Editing a minibinder against a LiaF-like domain

The target is the cell wall-active antibiotics response LiaF-like C-terminal domain-containing protein from a Chloroflexota bacterium.

Target sequence: MEVDIDSMAAGWDLDLRNVNVRRLSVEGAVVDLKIQLPISAGETQVDVAAGVANVELVVPGGVSANIEIDSPLGSTQVDPNRFVETQEGFRSIRYSETGHRVDIDVEALSANVTVN

Starting binder: SQRVKDMAEFMTSVKRAGIRNKKEPDPAMGAELKRLVEETKQLLLGMTMDEFREVMRLVKAASN

A model of the two together, with the target as the first chain:
Amino acid sequence: MEVDIDSMAAGWDLDLRNVNVRRLSVEGAVVDLKIQLPISAGETQVDVAAGVANVELVVPGGVSANIEIDSPLGSTQVDPNRFVETQEGFRSIRYSETGHRVDIDVEALSANVTVN
Amino acid sequence: SQRVKDMAEFMTSVKRAGIRNKKEPDPAMGAELKRLVEETKQLLLGMTMDEFREVMRLVKAASN
């Protein structure tokens, strides 16, 4: 299943925990986004392209996440017990390529990203 | 359009300079950046979705 969301200004609260989503794309000038990511969808790609955004990502236990953020005026908050900083963002401490995983790319001028 | 190009160049310049500014946590600079972000938000909201997509396309192309 692939989902495309396009709106110049909108808020979205997406509960994908029990949804088999392969790709989610969110575009908009001003975006307020909360995503509860799939628990057992295999691989999921999430792309967020925004001017200004607030993004909350909920990564279920047992799911590996790799998060890349290019948002020079924004901020990030992650749990350091679950995620480590990488050159381009954050990754789960016990990242596994053979389990369920999510790959997240956020591009914005200013995105405040929280990873729970 | 010219406003699309102007916005794309502005965002590109911020991306190149913004990495440096993130390393210098200055409260007065932080307040100015918040004002800039809000003004940019209003300018972007005045665009069509097609114009916004073109801005983001140009910004991505400039990163290569």

All structures and binding effects here are computed predictions, not laboratory measurements.

1. Does V14L/K15A/M49P give better predicted affinity than the starting binder? In helix 1, V14 touches target P72, L73 and L109, while K15 meets P72, forms a salt bridge with D70 and hydrogen-bonds to the backbone of D70 and A108. M49, in helix 3, lies against target D6, M8 and E27. Yes, predicted affinity is better, and this becomes the running best. L14 keeps only target L109, A15 only P72 and P49 only M8. Binder K22 gains a hydrogen bond to the target's P72 backbone, which may help offset those losses.

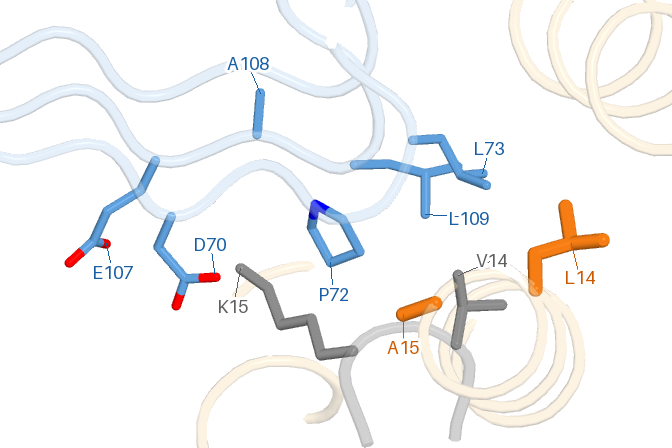
K15A and V14L near target D70, P72, L73 and L109, with old side chains gray, new ones orange and target residues blue. The close-ups each come from a single predicted structure, whose polar contacts are dashed; a bond that most other predictions lack is treated as absent in the text.

2. How does L14W affect predicted complex formation? L14 rests against target L109. Complex formation is predicted to be strongly disfavoured. No reliable bound arrangement emerges, probably because tryptophan is too bulky for this spot.

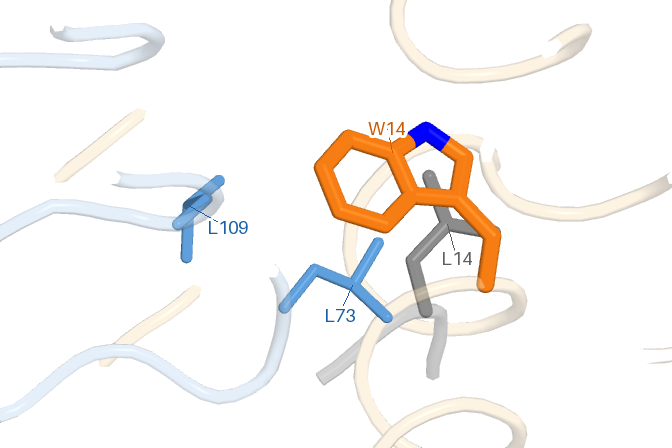
L14W beside target L73 and L109.

3. Is predicted binding impaired by S13A/L14I/E24N/T40S? L14 and helix 2's T40 touch target L109; S13 and the loop residue E24 make no lasting contact. Not at all; it is predicted to be enhanced, and all four edits are carried forward. I14 still meets target L109, S40 only grazes it, and A13 and N24 stay out of contact. Alanine may steady helix 1, but the contacts do not explain the gain.

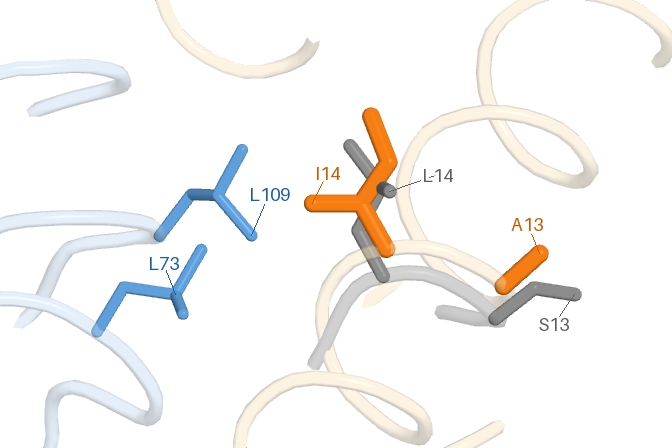
L14I and S13A near target L73 and L109.

4. Does K41R give the target a stronger predicted partner than the running best? K41, in helix 2, lies against target V30. No, a weaker one is predicted. R41 reaches both target V30 and V52, so added contact is no guarantee of improvement. Arginine's broad charged tip may suit these valines less well.

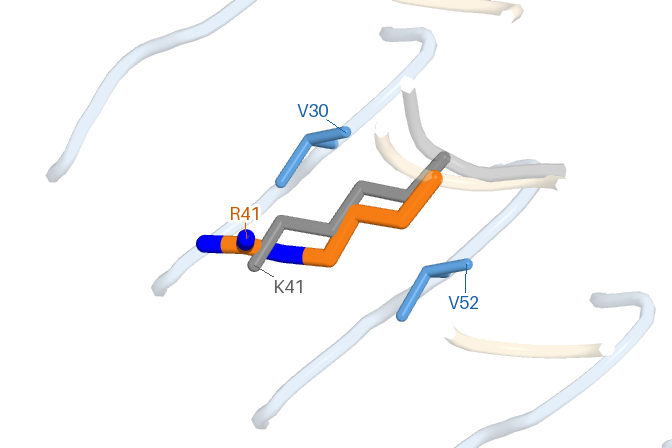
K41R beside target V30 and V52.

5. What is the expected affinity change for K22E/M29S/F52L? K22 hydrogen-bonds to the backbone of target S71 and P72, and M29 has no lasting contact. F52, in helix 3, covers target M8, E27, G28, A29 and A50. A large decrease is expected. The binder cannot be placed reliably. Glutamate cannot donate lysine's hydrogen bonds and leucine covers less surface than phenylalanine, so either could contribute.

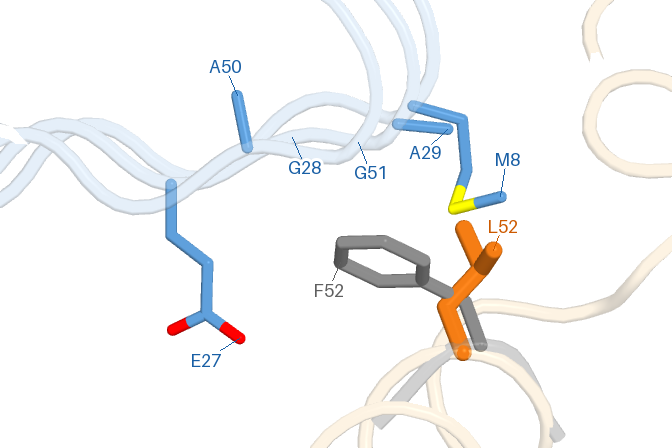
F52L near target M8, G28, A29 and A50, with the variant laid onto the earlier design's pose.

6. Would you expect A15L/K22M/V37M/T48F to help the binder engage? A15 touches target P72, K22 bonds to the S71 and P72 backbone, and V37 in helix 2 meets L73 and S110. The loop residue T48 grazes target M8. No, it should greatly hinder engagement. The bound position becomes uncertain, perhaps because larger side chains crowd the interface while K22's hydrogen bonds are removed.

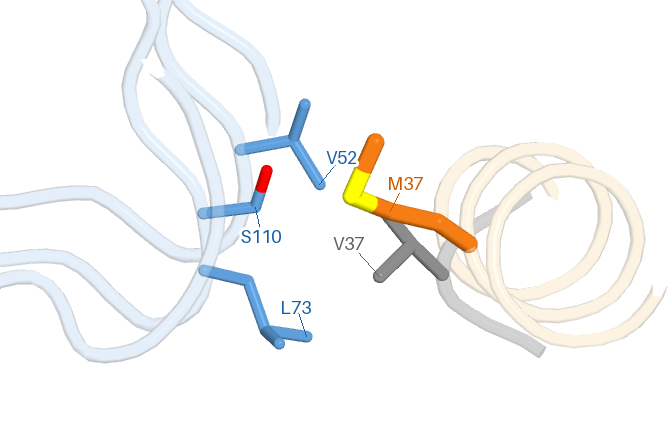
V37M near target V52, L73 and S110.

7. Does I19F/L45F/F52V give better predicted affinity than the running best? I19 brushes target P72, L45 in helix 2 contacts A9 and V30, and F52 covers the patch around G28. No, predicted affinity is far poorer. No dependable complex appears. Valine may leave that patch underfilled, and the added rings may fit poorly elsewhere.

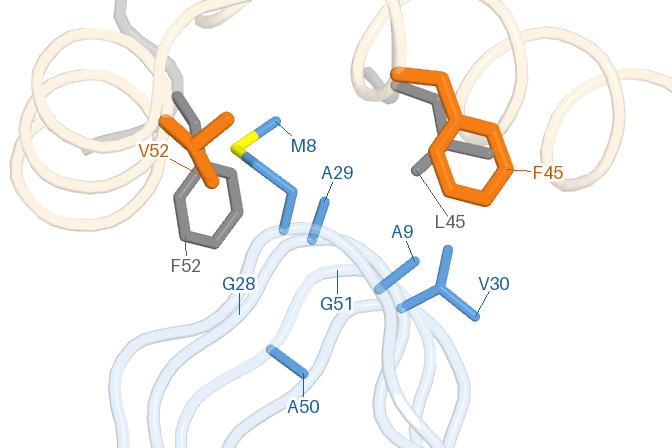
F52V and L45F near target M8, A9, G28, A29 and V30.

8. How does P49M affect predicted complex formation? P49 touches only target M8. Complex formation is predicted to be strongly favoured, and this is the new running best. The restored methionine lies along target D6, S7 and M8, where its long, flexible side chain probably covers the strand better. Round 1 therefore seems to have succeeded despite its proline.

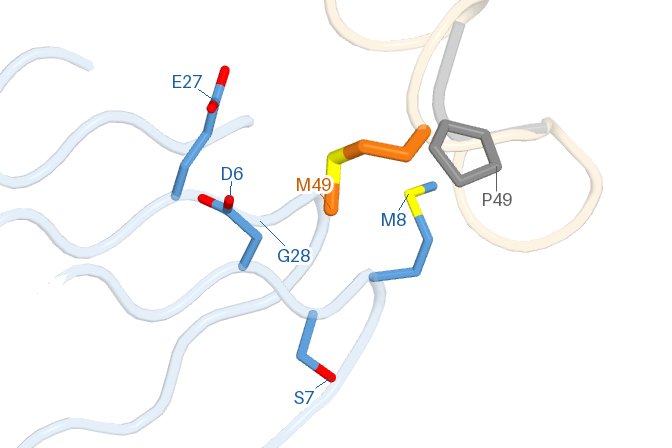
P49M beside target D6, S7 and M8.

9. Is predicted binding impaired by M47W? M47, in the loop between helices 2 and 3, only skims target M8. Yes, it is predicted to be badly impaired. W47 also just skims that residue, while binder L45 loses target A9. The large ring may disturb the loop, though the contacts hardly explain so large a drop.

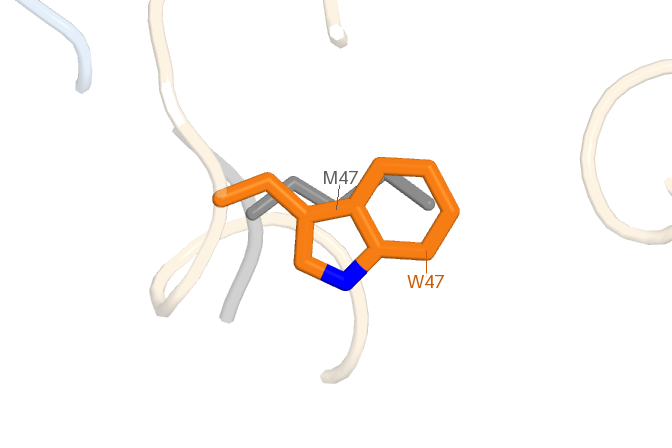
M47W, with no target residue close enough to be drawn.

10. Does K41Q/L44I/F52E/R53A give the target a stronger predicted partner? K41 contacts target V30 and V52, L44 meets A29, and F52 covers M8, G28, A29 and A50. R53 forms salt bridges with target D6 and E27. No, a much weaker one is predicted. The binder finds no convincing placement. Putting a negative charge on a largely nonpolar patch while removing the neighbouring salt bridges is a plausible cause.

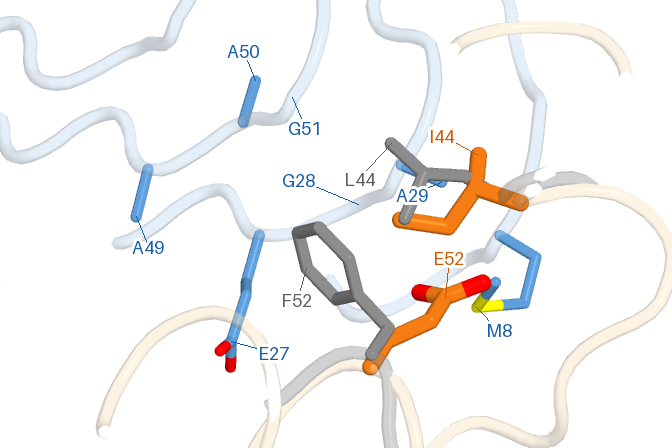
F52E and L44I near target M8, E27, G28 and A29, with the variant laid onto the earlier design's pose.

11. What is the expected affinity change for L33Q/S40E/K41R/F52Y? In helix 2, L33 touches target L73, S40 grazes L109, and K41 meets V30 and V52; F52 sits over the G28 patch. A large decrease is expected. Y52 adds hydrogen bonds to the backbone of target G28 and G51, and Q33 and E40 touch L73 and L109. However, binder I14 loses target L109 and binder L45 loses A9. Polar groups against leucines may be costly, and K41R is already unfavourable alone.

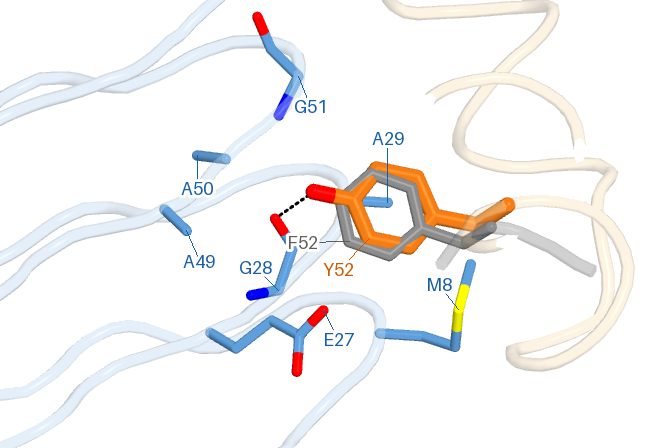
F52Y among target M8, E27, G28, A29, A50 and G51.

12. Would you expect K22Q/T48V/F52Y/R53V to help the binder engage? K22 bonds to the target's S71 and P72 backbone, T48 brushes M8, F52 covers the G28 patch, and R53 pairs with D6 and E27. No, it should hinder engagement severely. No trustworthy complex results. Losing the positive charges at binder positions 22 and 53 may matter, but neither edit is tested alone.

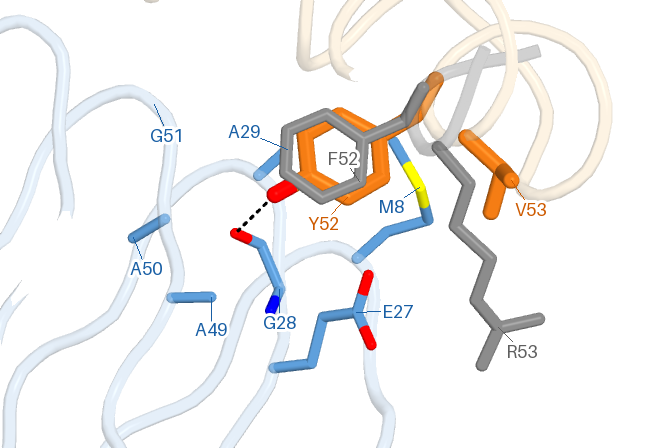
F52Y and R53V near target M8, E27, G28 and A50.

13. Does M11Q/L45A/M49F/K60E give better predicted affinity than the running best? M11 in helix 1 touches target L109, L45 meets A9 and V30, and M49 follows D6 to M8. K60, in helix 3, forms a salt bridge with target E107. No, predicted affinity is far poorer. The binder's placement is unresolved. Likely contributors are reduced nonpolar contact at positions 11 and 45 and repulsion between E60 and target E107.

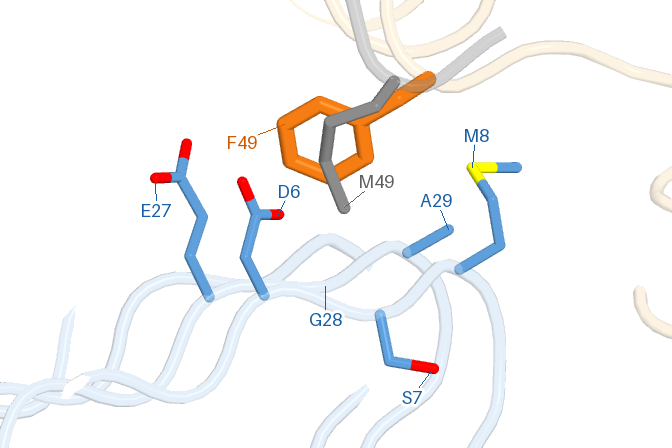
M49F near target D6, S7, M8 and E27.

14. How does M11I/M49Q/F52Y affect predicted complex formation? M11 rests against target L109, M49 along D6 to M8, and F52 over the G28 patch. Complex formation is predicted to be strongly disfavoured. The model settles on no clear arrangement. Making positions 49 and 52 more polar may weaken their shared hold on target M8.

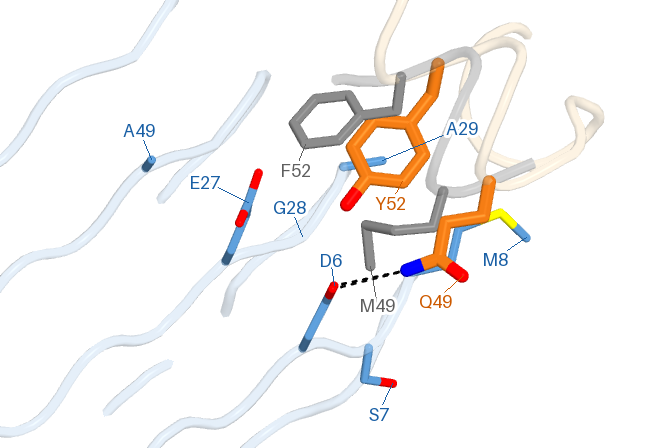
F52Y and M49Q near target D6, S7, M8 and G28.

15. Is predicted binding impaired by A15V/K22Y/L45Y? A15 touches target P72, K22 bonds to the S71 and P72 backbone, and L45 contacts A9 and V30. Yes, it is predicted to be greatly impaired. V15 adds target L109 and Y45 keeps leucine's partners, but Y22 makes no lasting contact. Binder I14 and L33 lose target L109 and L73 respectively, suggesting a looser fit around that target loop.

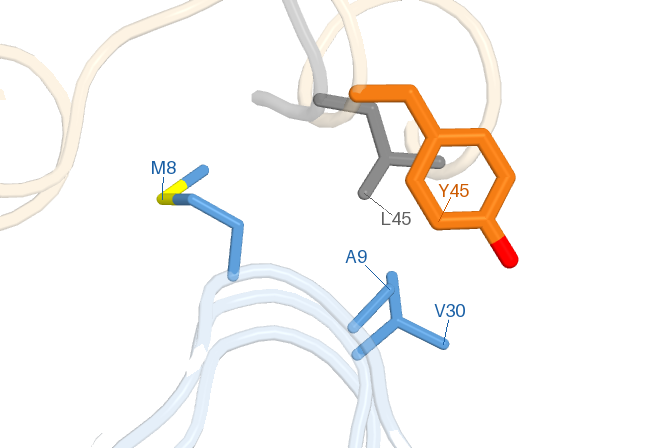
L45Y beside target M8, A9 and V30.

16. Does I14F/F52W/M56I/K60E give the target a stronger predicted partner? I14 contacts target L73 and L109, F52 covers the G28 patch, M56 in helix 3 skims A50, G51 and L109, and K60 pairs with E107. No, a far weaker one is predicted. No credible docking emerges. An aromatic ring at 14 may crowd the site, as suspected in round 2, though the bigger ring at 52 and the charge reversal could also hurt.

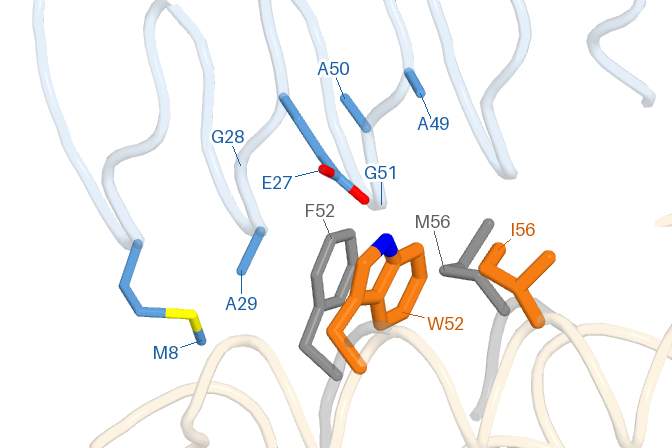
F52W and M56I near target M8, G28, A49 and A50, with the variant laid onto the earlier design's pose.

17. What is the expected affinity change for M11F/L33M/F52Y? M11 touches target L109, L33 touches L73, and F52 lies over the G28 patch. A decrease is expected. F11 and M33 keep those partners, and Y52 again bonds to the backbone of target G28 and G51. As in round 11, binder I14 loses target L109 and binder L45 loses A9, so accommodating the hydroxyl may shift the binder unfavourably.

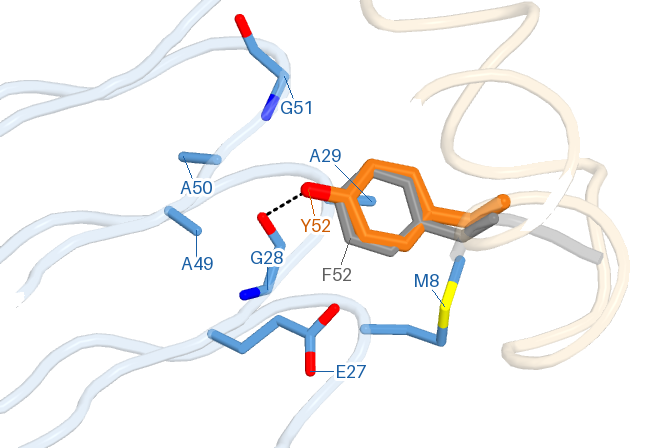
F52Y beside target M8, G28, A29, A50 and G51.

18. Would you expect F52L/M56R/K60W to help the binder engage? F52 covers target M8, G28, A29 and A50, M56 skims A50, G51 and L109, and K60 pairs with E107. No, it should hinder engagement considerably. L52 no longer reaches target A50, and W60 only brushes D70 and E107. R56 gains a salt bridge with target E27, apparently too little to make up for the lost ring and K60's salt bridge.

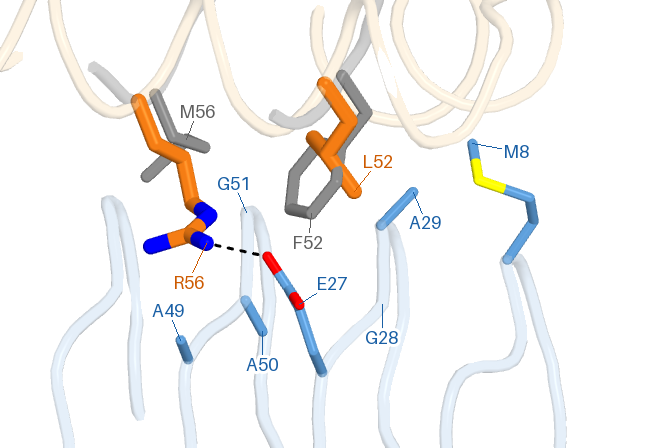
F52L and M56R near target M8, E27, G28 and A50.

19. Does K22R give better predicted affinity than the running best? K22 hydrogen-bonds to the backbone of target S71 and P72. No, predicted affinity is about equal, so lysine stays. R22 keeps those bonds and also leans against target P72, suggesting that either long, positively charged donor serves here.

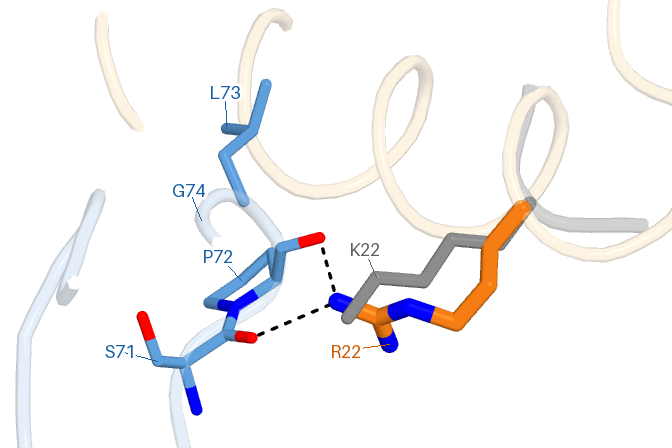
K22R beside target S71, P72 and L73.

The best design overall comes from round 8. It carries S13A/V14I/K15A/E24N/T40S relative to the start and is predicted to bind far better, with a confidently modelled interface.

Final binder: SQRVKDMAEFMTAIARAGIRNKKNPDPAMGAELKRLVEESKQLLLGMTMDEFREVMRLVKAASN

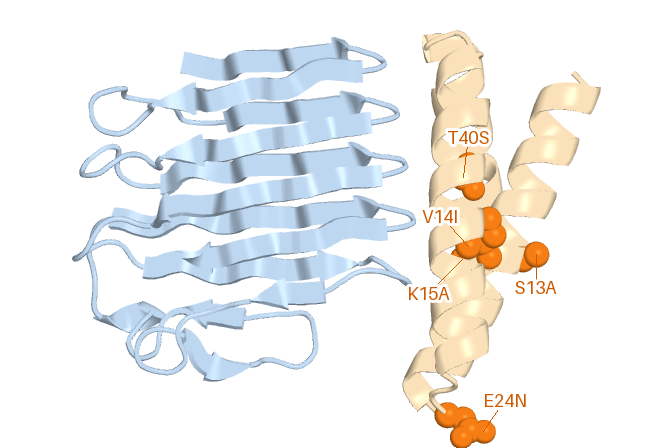
The whole final complex, with the target pale blue, the binder pale orange and side chains that differ from the start as orange spheres.

For this target, the predictions favour a closely fitting nonpolar face with charged residues around it. In helix 3, methionine at 49 along target D6 to M8 is the clearest single gain. Phenylalanine at 52 suits target M8, G28, A29 and A50; every variant replacing it fares worse, although always alongside other edits. R53 and K60 complement the target's acidic D6, E27 and E107.

In helix 1, the predictions favour a medium-sized aliphatic residue at 14, beside M11, against target L73 and L109. The best design also has A15 and I19 against target P72, and lysine or arginine at 22 can bond to that loop's backbone. Helix 2 supplies L33, V37, L44 and L45 for the surface around target L73, V52, A29, V30 and A9, with lysine preferred to arginine at 41.

The predictions argue directly against tryptophan at 14 or 47 and proline at 49. Less certainly, they disfavour making the nonpolar face polar or removing the positive charges at 22, 53 and 60. An added hydrogen bond or salt bridge is no assurance of better predicted binding when existing contacts are lost.